# An antibody Fv at the surface of ThiS

The starting design was an antibody Fv set against the sulfur carrier protein ThiS from the FCB group of bacteria. Its CDR-H1 lay along an acidic helix, while CDR-H3 and the light chain met a neighboring loop and a second helical stretch. All structures and binding changes described here were computed from modelled interfaces, not measured.

Target sequence: MQLIVNGQEQSVDDASTLLDLLIEMNFKAEQKGIAVAVNAEVIARAIWADMRLRNGDRVDIIHAVQGG

Starting design: VH: QVQLLESGGKLVKPGGSLRLSCAASGFVFRLYDMIWIRQAPGKGLEWISYINSNGGTAIYADSLMGRFTISRDNAKNSLYLQMNSLRTEDTAVYYCARAIGIYESDVLDGMRVDHWGQGTLVTVSS VL: DIVMTQSPLSLPVTPGEPASISCRSSQSLVNSDDYNVLEWYLQKPGQSPQLLIYLASTRASGVPDRFSGSGSGTDFTLKISRVEAEDAGVYYCMQGLQLPLTFGGGTKVEIK

Binder residues carry H: for the heavy chain or L: for the light chain, and target residues have no prefix. Numbering runs sequentially along each chain. Each design was built from, and compared with, the incumbent, the best design up to that point.

## CDR-H1 and the acidic helix

Design 1 combined H:F27W, H:R30K, L:Y54H and L:L55T, and was a much poorer predicted binder. In the incumbent, H:R30 formed a salt bridge with E24 and L:L55 rested against E30, while H:F27 and the framework residue L:Y54 only grazed the target. Lysine keeps arginine's charge with less reach, and threonine offers less nonpolar surface than leucine. The variant could not be placed reliably, so these remained only possible causes.

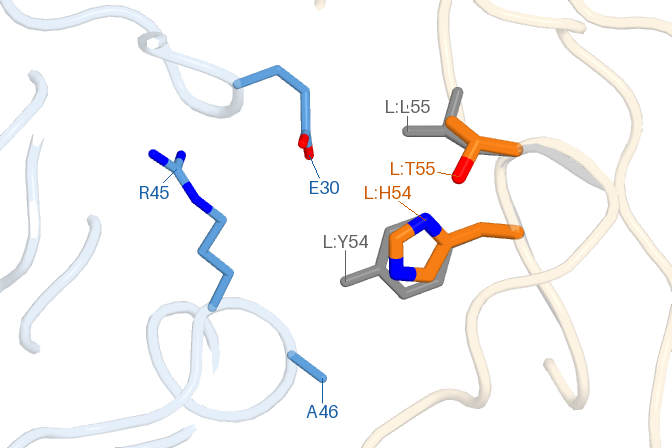
L:Y54H and L:L55T near E30, R45 and A46, with the variant laid onto the earlier pose, old side chains in gray, new ones in orange and target residues in blue. Throughout, dashed lines are the polar contacts of just the one model drawn; the description keeps to bonds found in a majority of the models.

Design 2, with H:F27Y, H:V28H, H:R30K and H:Y32N, also underperformed badly in silico. H:V28 had nestled against D13, S16 and D20, its backbone hydrogen-bonded to D20. H:Y32 had covered L19, D20 and I23 and hydrogen-bonded to both the side chain and backbone of D20. No trustworthy pose emerged, but asparagine was probably too short to replace a ring with a polar tip.

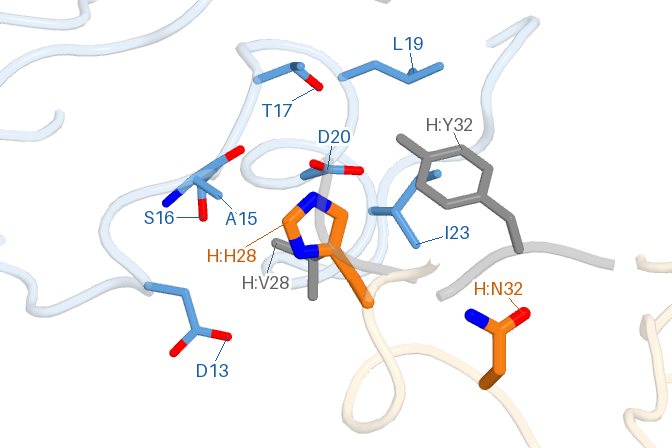
H:V28H and H:Y32N beside D13, A15, S16, T17, L19, D20 and I23.

The calculation strongly disfavored design 3, which carried H:Y32D, H:R98F and H:R112K. Its binding geometry was unresolved. Aspartate at H:32 would bring a negative charge toward D20, and phenylalanine could not repeat the hydrogen bond from H:R98 to the backbone of A49. Lysine might also have paired with E30 less well than H:R112 had.

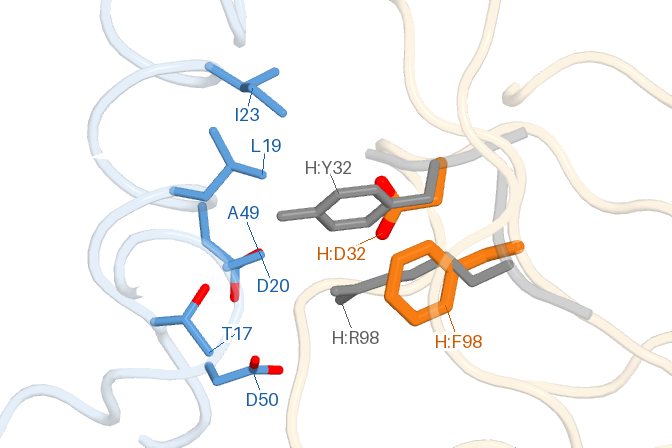
H:Y32D and H:R98F, overlaid on the earlier pose, with T17, L19, D20, I23, A49 and D50.

In design 4, H:L31I, H:Y103W, H:S105Q and L:Y54D were together predicted to be very damaging. H:L31 had leaned on D20 and I23, and isoleucine, which branches closer to the backbone, may have fitted that surface poorly. The swaps also enlarged H:Y103, whose backbone bonded to K28, and H:S105, which brushed it, and put an acid near E30. Without a dependable model, these effects could not be separated.

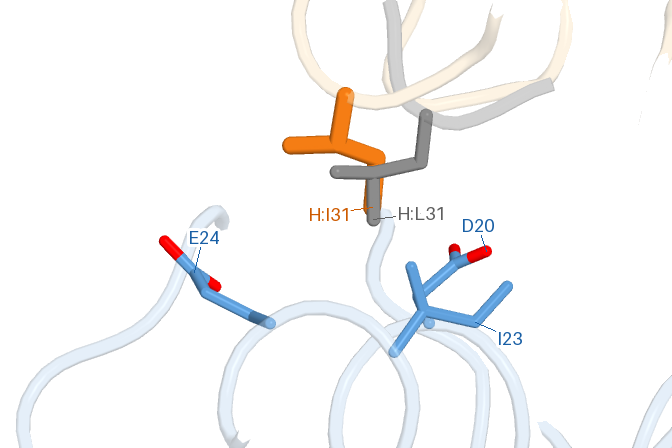
H:L31I next to D20, I23 and E24.

## The light chain and CDR-H3

Design 5 brought together H:F27W, H:R112K and L:Y35D, and was predicted to bind worse. L:Y35 had lain against E30 and K32 and hydrogen-bonded to the backbone of E30. Aspartate would give up that broad surface and might repel E30, whose salt-bridge partner H:R112 was changed at the same time. The new contacts were uncertain, including any made by the larger ring at H:27.

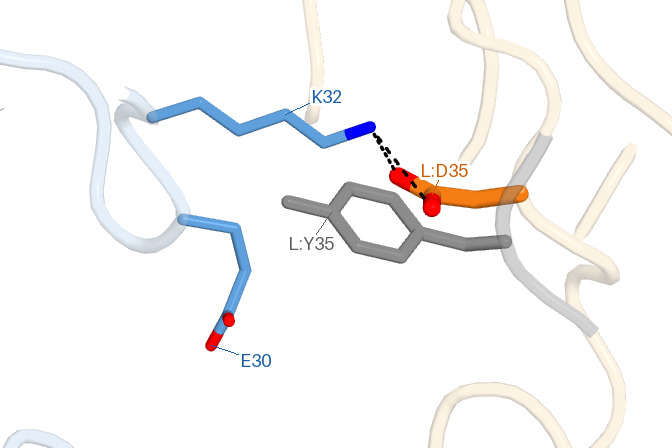
L:Y35D with E30 and K32.

Design 6, comprising H:L31V, H:S105G, L:D33R and L:Y35N, was a far poorer predicted binder and yielded no convincing pose. Valine shortened the side chain facing I23, asparagine removed the ring over E30, and glycine replaced a serine with little contact. L:D33 had bonded to K32 through its backbone, which arginine could in principle still do, although it would put like charges close together.

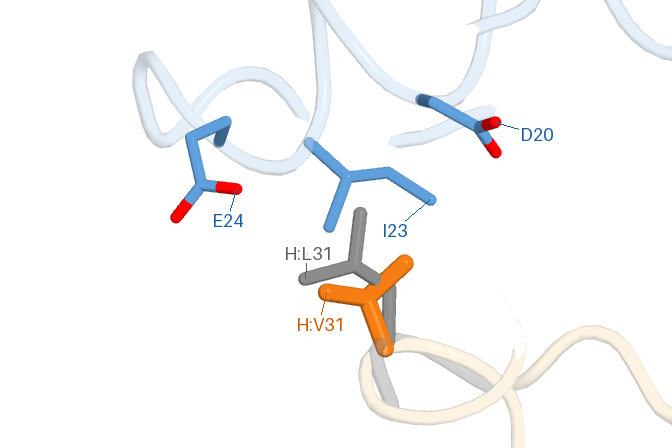
H:L31V near D20, I23 and E24, superimposed on the earlier pose.

Design 7 made the swaps H:F27Y, H:Y103F and H:H115K, and outperformed the incumbent in silico. H:Y27 skimmed A15, T17 and D20 as the phenylalanine had, and H:F103 lost the backbone hydrogen bond to K28, keeping only a light touch. At H:115, a hydrogen bond to D50 became a salt bridge. Lysine is more reliably charged than histidine, making this a plausible source of the gain, though it was not tested alone. All three swaps were carried forward.

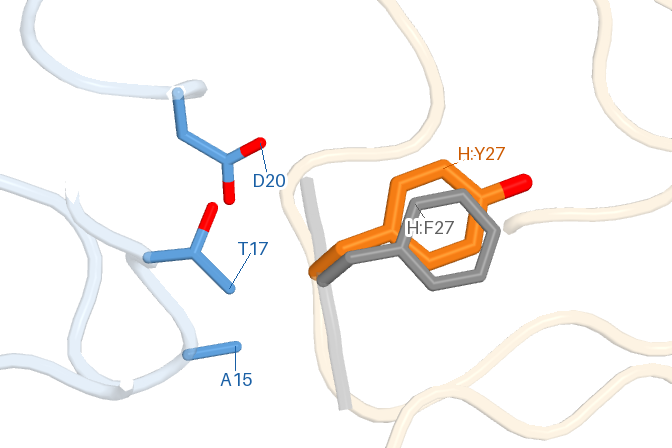
H:F27Y alongside A15, T17 and D20.

With H:E104W, L:Y35Q and L:L55Q, design 8 was heavily disfavored by the calculation. In the new incumbent, L:Y35 rested on K32 and L:L55 on E30, while H:E104 hardly reached K28. Flexible, polar glutamines may have covered the hydrocarbon stems of those target side chains less well, but the model settled on no clear arrangement.

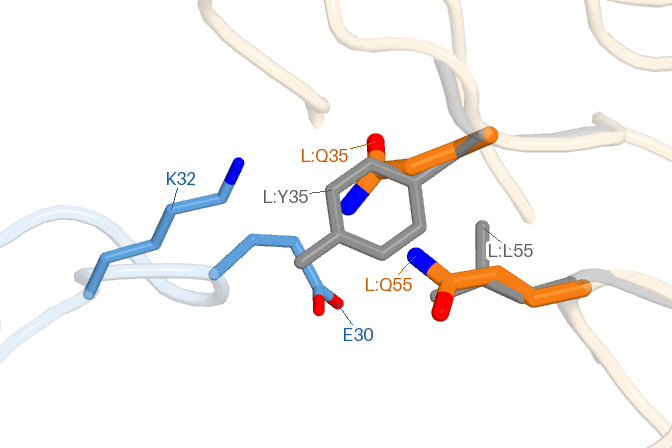
L:Y35Q and L:L55Q with E30 and K32.

## CDR-H1 and the light-chain flank

Design 9 paired H:G26D with L:D34G and was a better predicted binder. H:G26 had only brushed A15 and T17, whereas the aspartate formed a salt bridge with R52. Position L:34 made no steady contact before or after. The added charge pair was the likelier explanation, although an indirect effect of the glycine on CDR-L1 remained possible. Both swaps entered the incumbent.

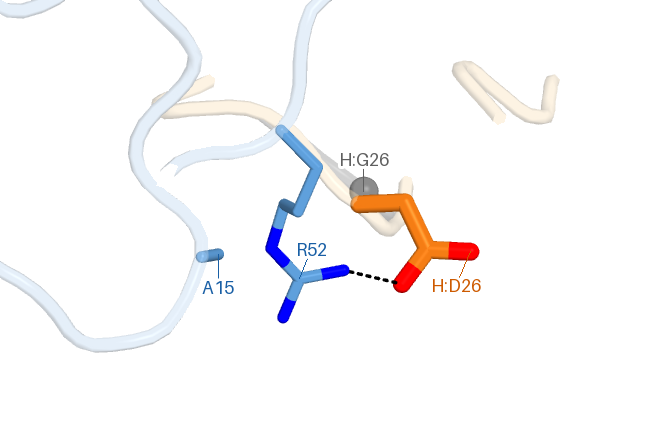
H:G26D with A15 and R52.

Design 10, carrying H:D106Q and L:L55R, was predicted to bind far worse. The arginine kept leucine's packing against E30 and added a salt bridge to it, while H:106 stayed clear of the target in both forms. The contacts did not explain the loss. A new salt bridge was evidently no guarantee of a better prediction.

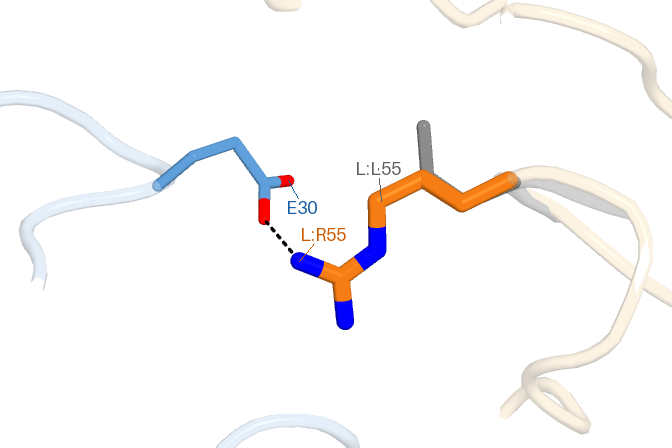
L:L55R beside E30.

The swaps H:D26G, H:V28I and L:N31D made design 11 underperform by a wide margin in silico. The bridge to R52 vanished, and H:I28 touched only D20, without valine's backbone hydrogen bond or its contacts with D13 and S16. L:D31 gained a salt bridge with K32, but the whole pose shifted. H:L31 now met E24 and H:I100 met L19 and E30, while the H:K115 bridge to D50, the H:Y32 bond to the D20 backbone and the L:L55 contact with E30 were lost. The new contacts apparently could not make up for the old.

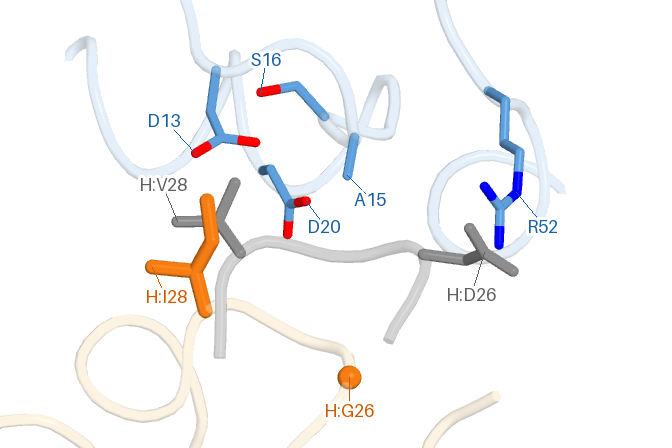
H:V28I and H:D26G among D13, A15, S16, D20 and R52.

Design 12, with H:D26Q and H:F103L, was a poorer predicted binder. Glutamine still reached R52, but through a neutral hydrogen bond in place of the salt bridge. Leucine grazed K28 much as phenylalanine had. This suggested that the charge at H:26 mattered, though the lost ring could have contributed.

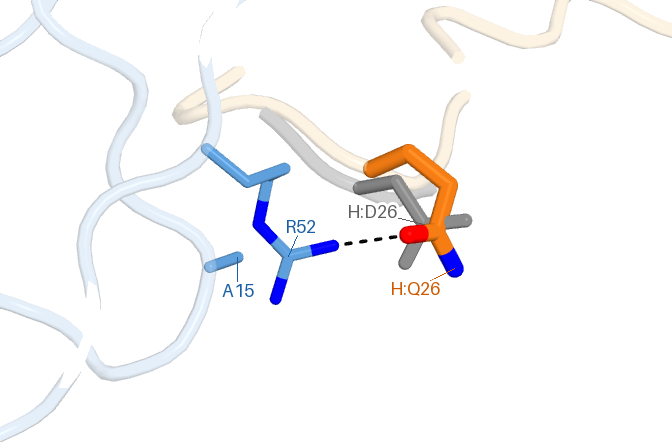
H:D26Q near A15 and R52.

In design 13, H:Y27Q and H:R30S were predicted to be severely damaging, and the complex could not be modelled with confidence. Serine has neither the length nor the charge to bridge to E24. H:Y27 had made little contact with the target, but an aromatic residue there often supports the shape of CDR-H1, so its loss may have acted indirectly.

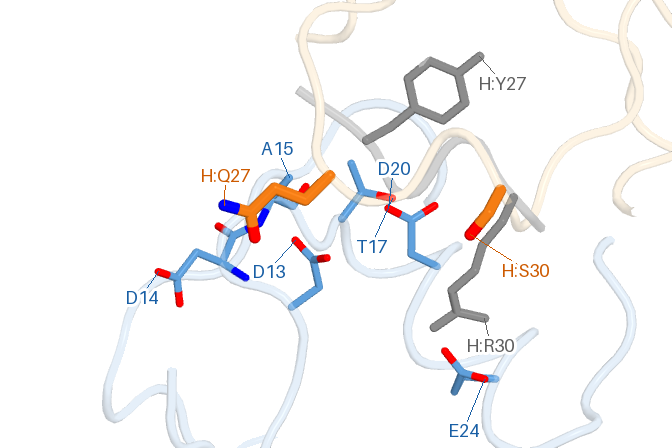
H:Y27Q and H:R30S, placed on the earlier pose, with D13, D14, A15, T17, D20 and E24.

## CDR-H3 and the surrounding loops

Design 14 introduced H:G101D, H:E104S, H:S105G and H:M111F, and was favored by the calculation. H:G105 made a backbone hydrogen bond to K28, which the serine had merely brushed. H:101 still just touched A29, and neither H:104 nor H:111 had a steady contact before or after. Glycine may have let the loop turn toward K28, but the same swap had not rescued design 6, and the credit belonged to the set. All four were kept.

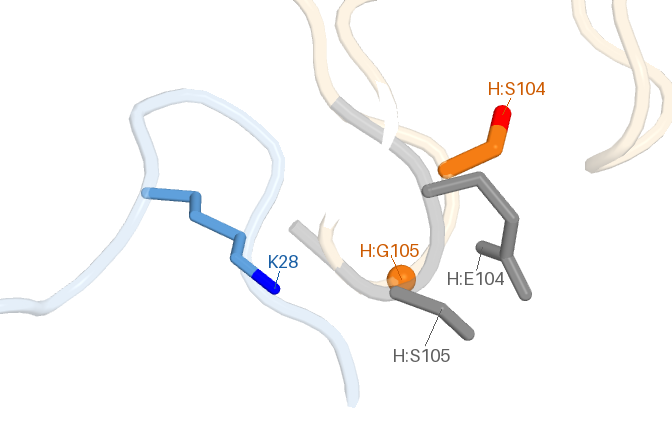
H:E104S and H:S105G near K28.

Design 15 combined H:L31V, H:Y32D and L:S61I, and was predicted to bind much worse. It again cut back the side chains covering L19 and I23 and set an acid beside D20. It also put a bulkier residue where L:S61 had fitted against I47. Lost packing, repulsion and crowding were all plausible, with no reliable pose to decide among them.

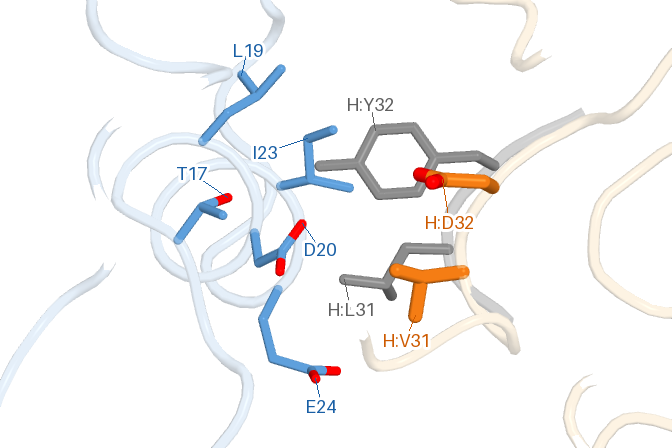
H:Y32D and H:L31V, mapped onto the earlier pose, with T17, L19, D20, I23 and E24.

The calculation sharply disfavored design 16, made of H:D26G, H:F103Y, H:K115H and L:Y35F. The first three restored starting residues, removing the charged partners of R52 and D50 and altering H:F103, which by then lay against K28. The fourth took the hydroxyl from the ring resting on E30. The pose was indeterminate, but the lost charge pairs offered a reasonable explanation.

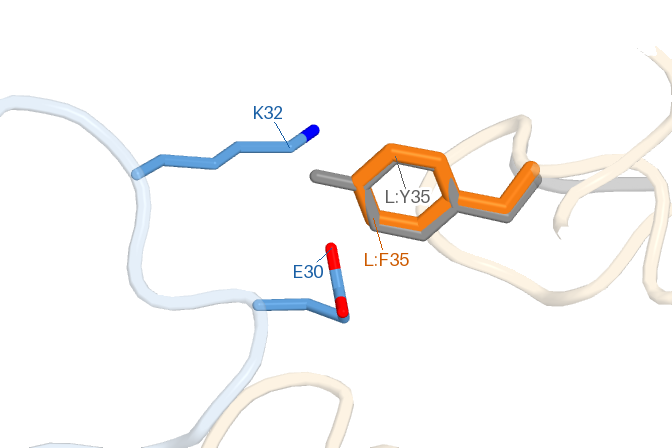
L:Y35F with E30 and K32.

## The interface as a whole

Design 14 was the best overall and a far better predicted binder than the start, with a moderately confident modelled interface. It carried H:G26D, H:F27Y, H:G101D, H:Y103F, H:E104S, H:S105G, H:M111F, H:H115K and L:D34G.

Final design: VH: QVQLLESGGKLVKPGGSLRLSCAASDYVFRLYDMIWIRQAPGKGLEWISYINSNGGTAIYADSLMGRFTISRDNAKNSLYLQMNSLRTEDTAVYYCARAIDIFSGDVLDGFRVDKWGQGTLVTVSS VL: DIVMTQSPLSLPVTPGEPASISCRSSQSLVNSDGYNVLEWYLQKPGQSPQLLIYLASTRASGVPDRFSGSGSGTDFTLKISRVEAEDAGVYYCMQGLQLPLTFGGGTKVEIK

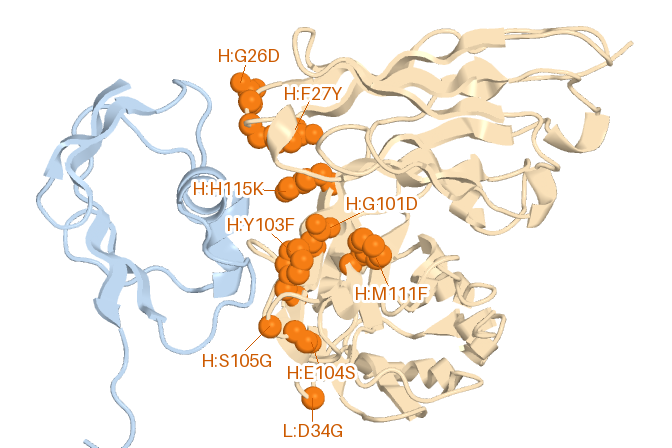
The whole final complex, with the target in pale blue, the binder in pale orange and side chains that differ from the start as orange spheres.

Because swaps always came in groups, the preferences at single positions were inferences. The predictions favored an intact CDR-H1 around D20, with compact H:V28, and with H:L31 and H:Y32 supplying nonpolar surface toward I23 and a hydrogen-bonding tyrosine tip. Around that core they favored complementary charges: H:D26 for R52, H:R30 for E24, H:R112 for E30 and H:K115 for D50.

Elsewhere, the preferred design had H:I100 on L19, aromatic H:F103 and flexible H:G105 at K28, L:Y35 and L:L55 on E30, L:Y54 on A46 and small L:S61 against I47. The calculation argued against shrinking H:L31 or H:Y32, placing acids next to D20 or E30, replacing the interface arginines, and exchanging established packing residues for polar or charged ones, even when a new salt bridge resulted.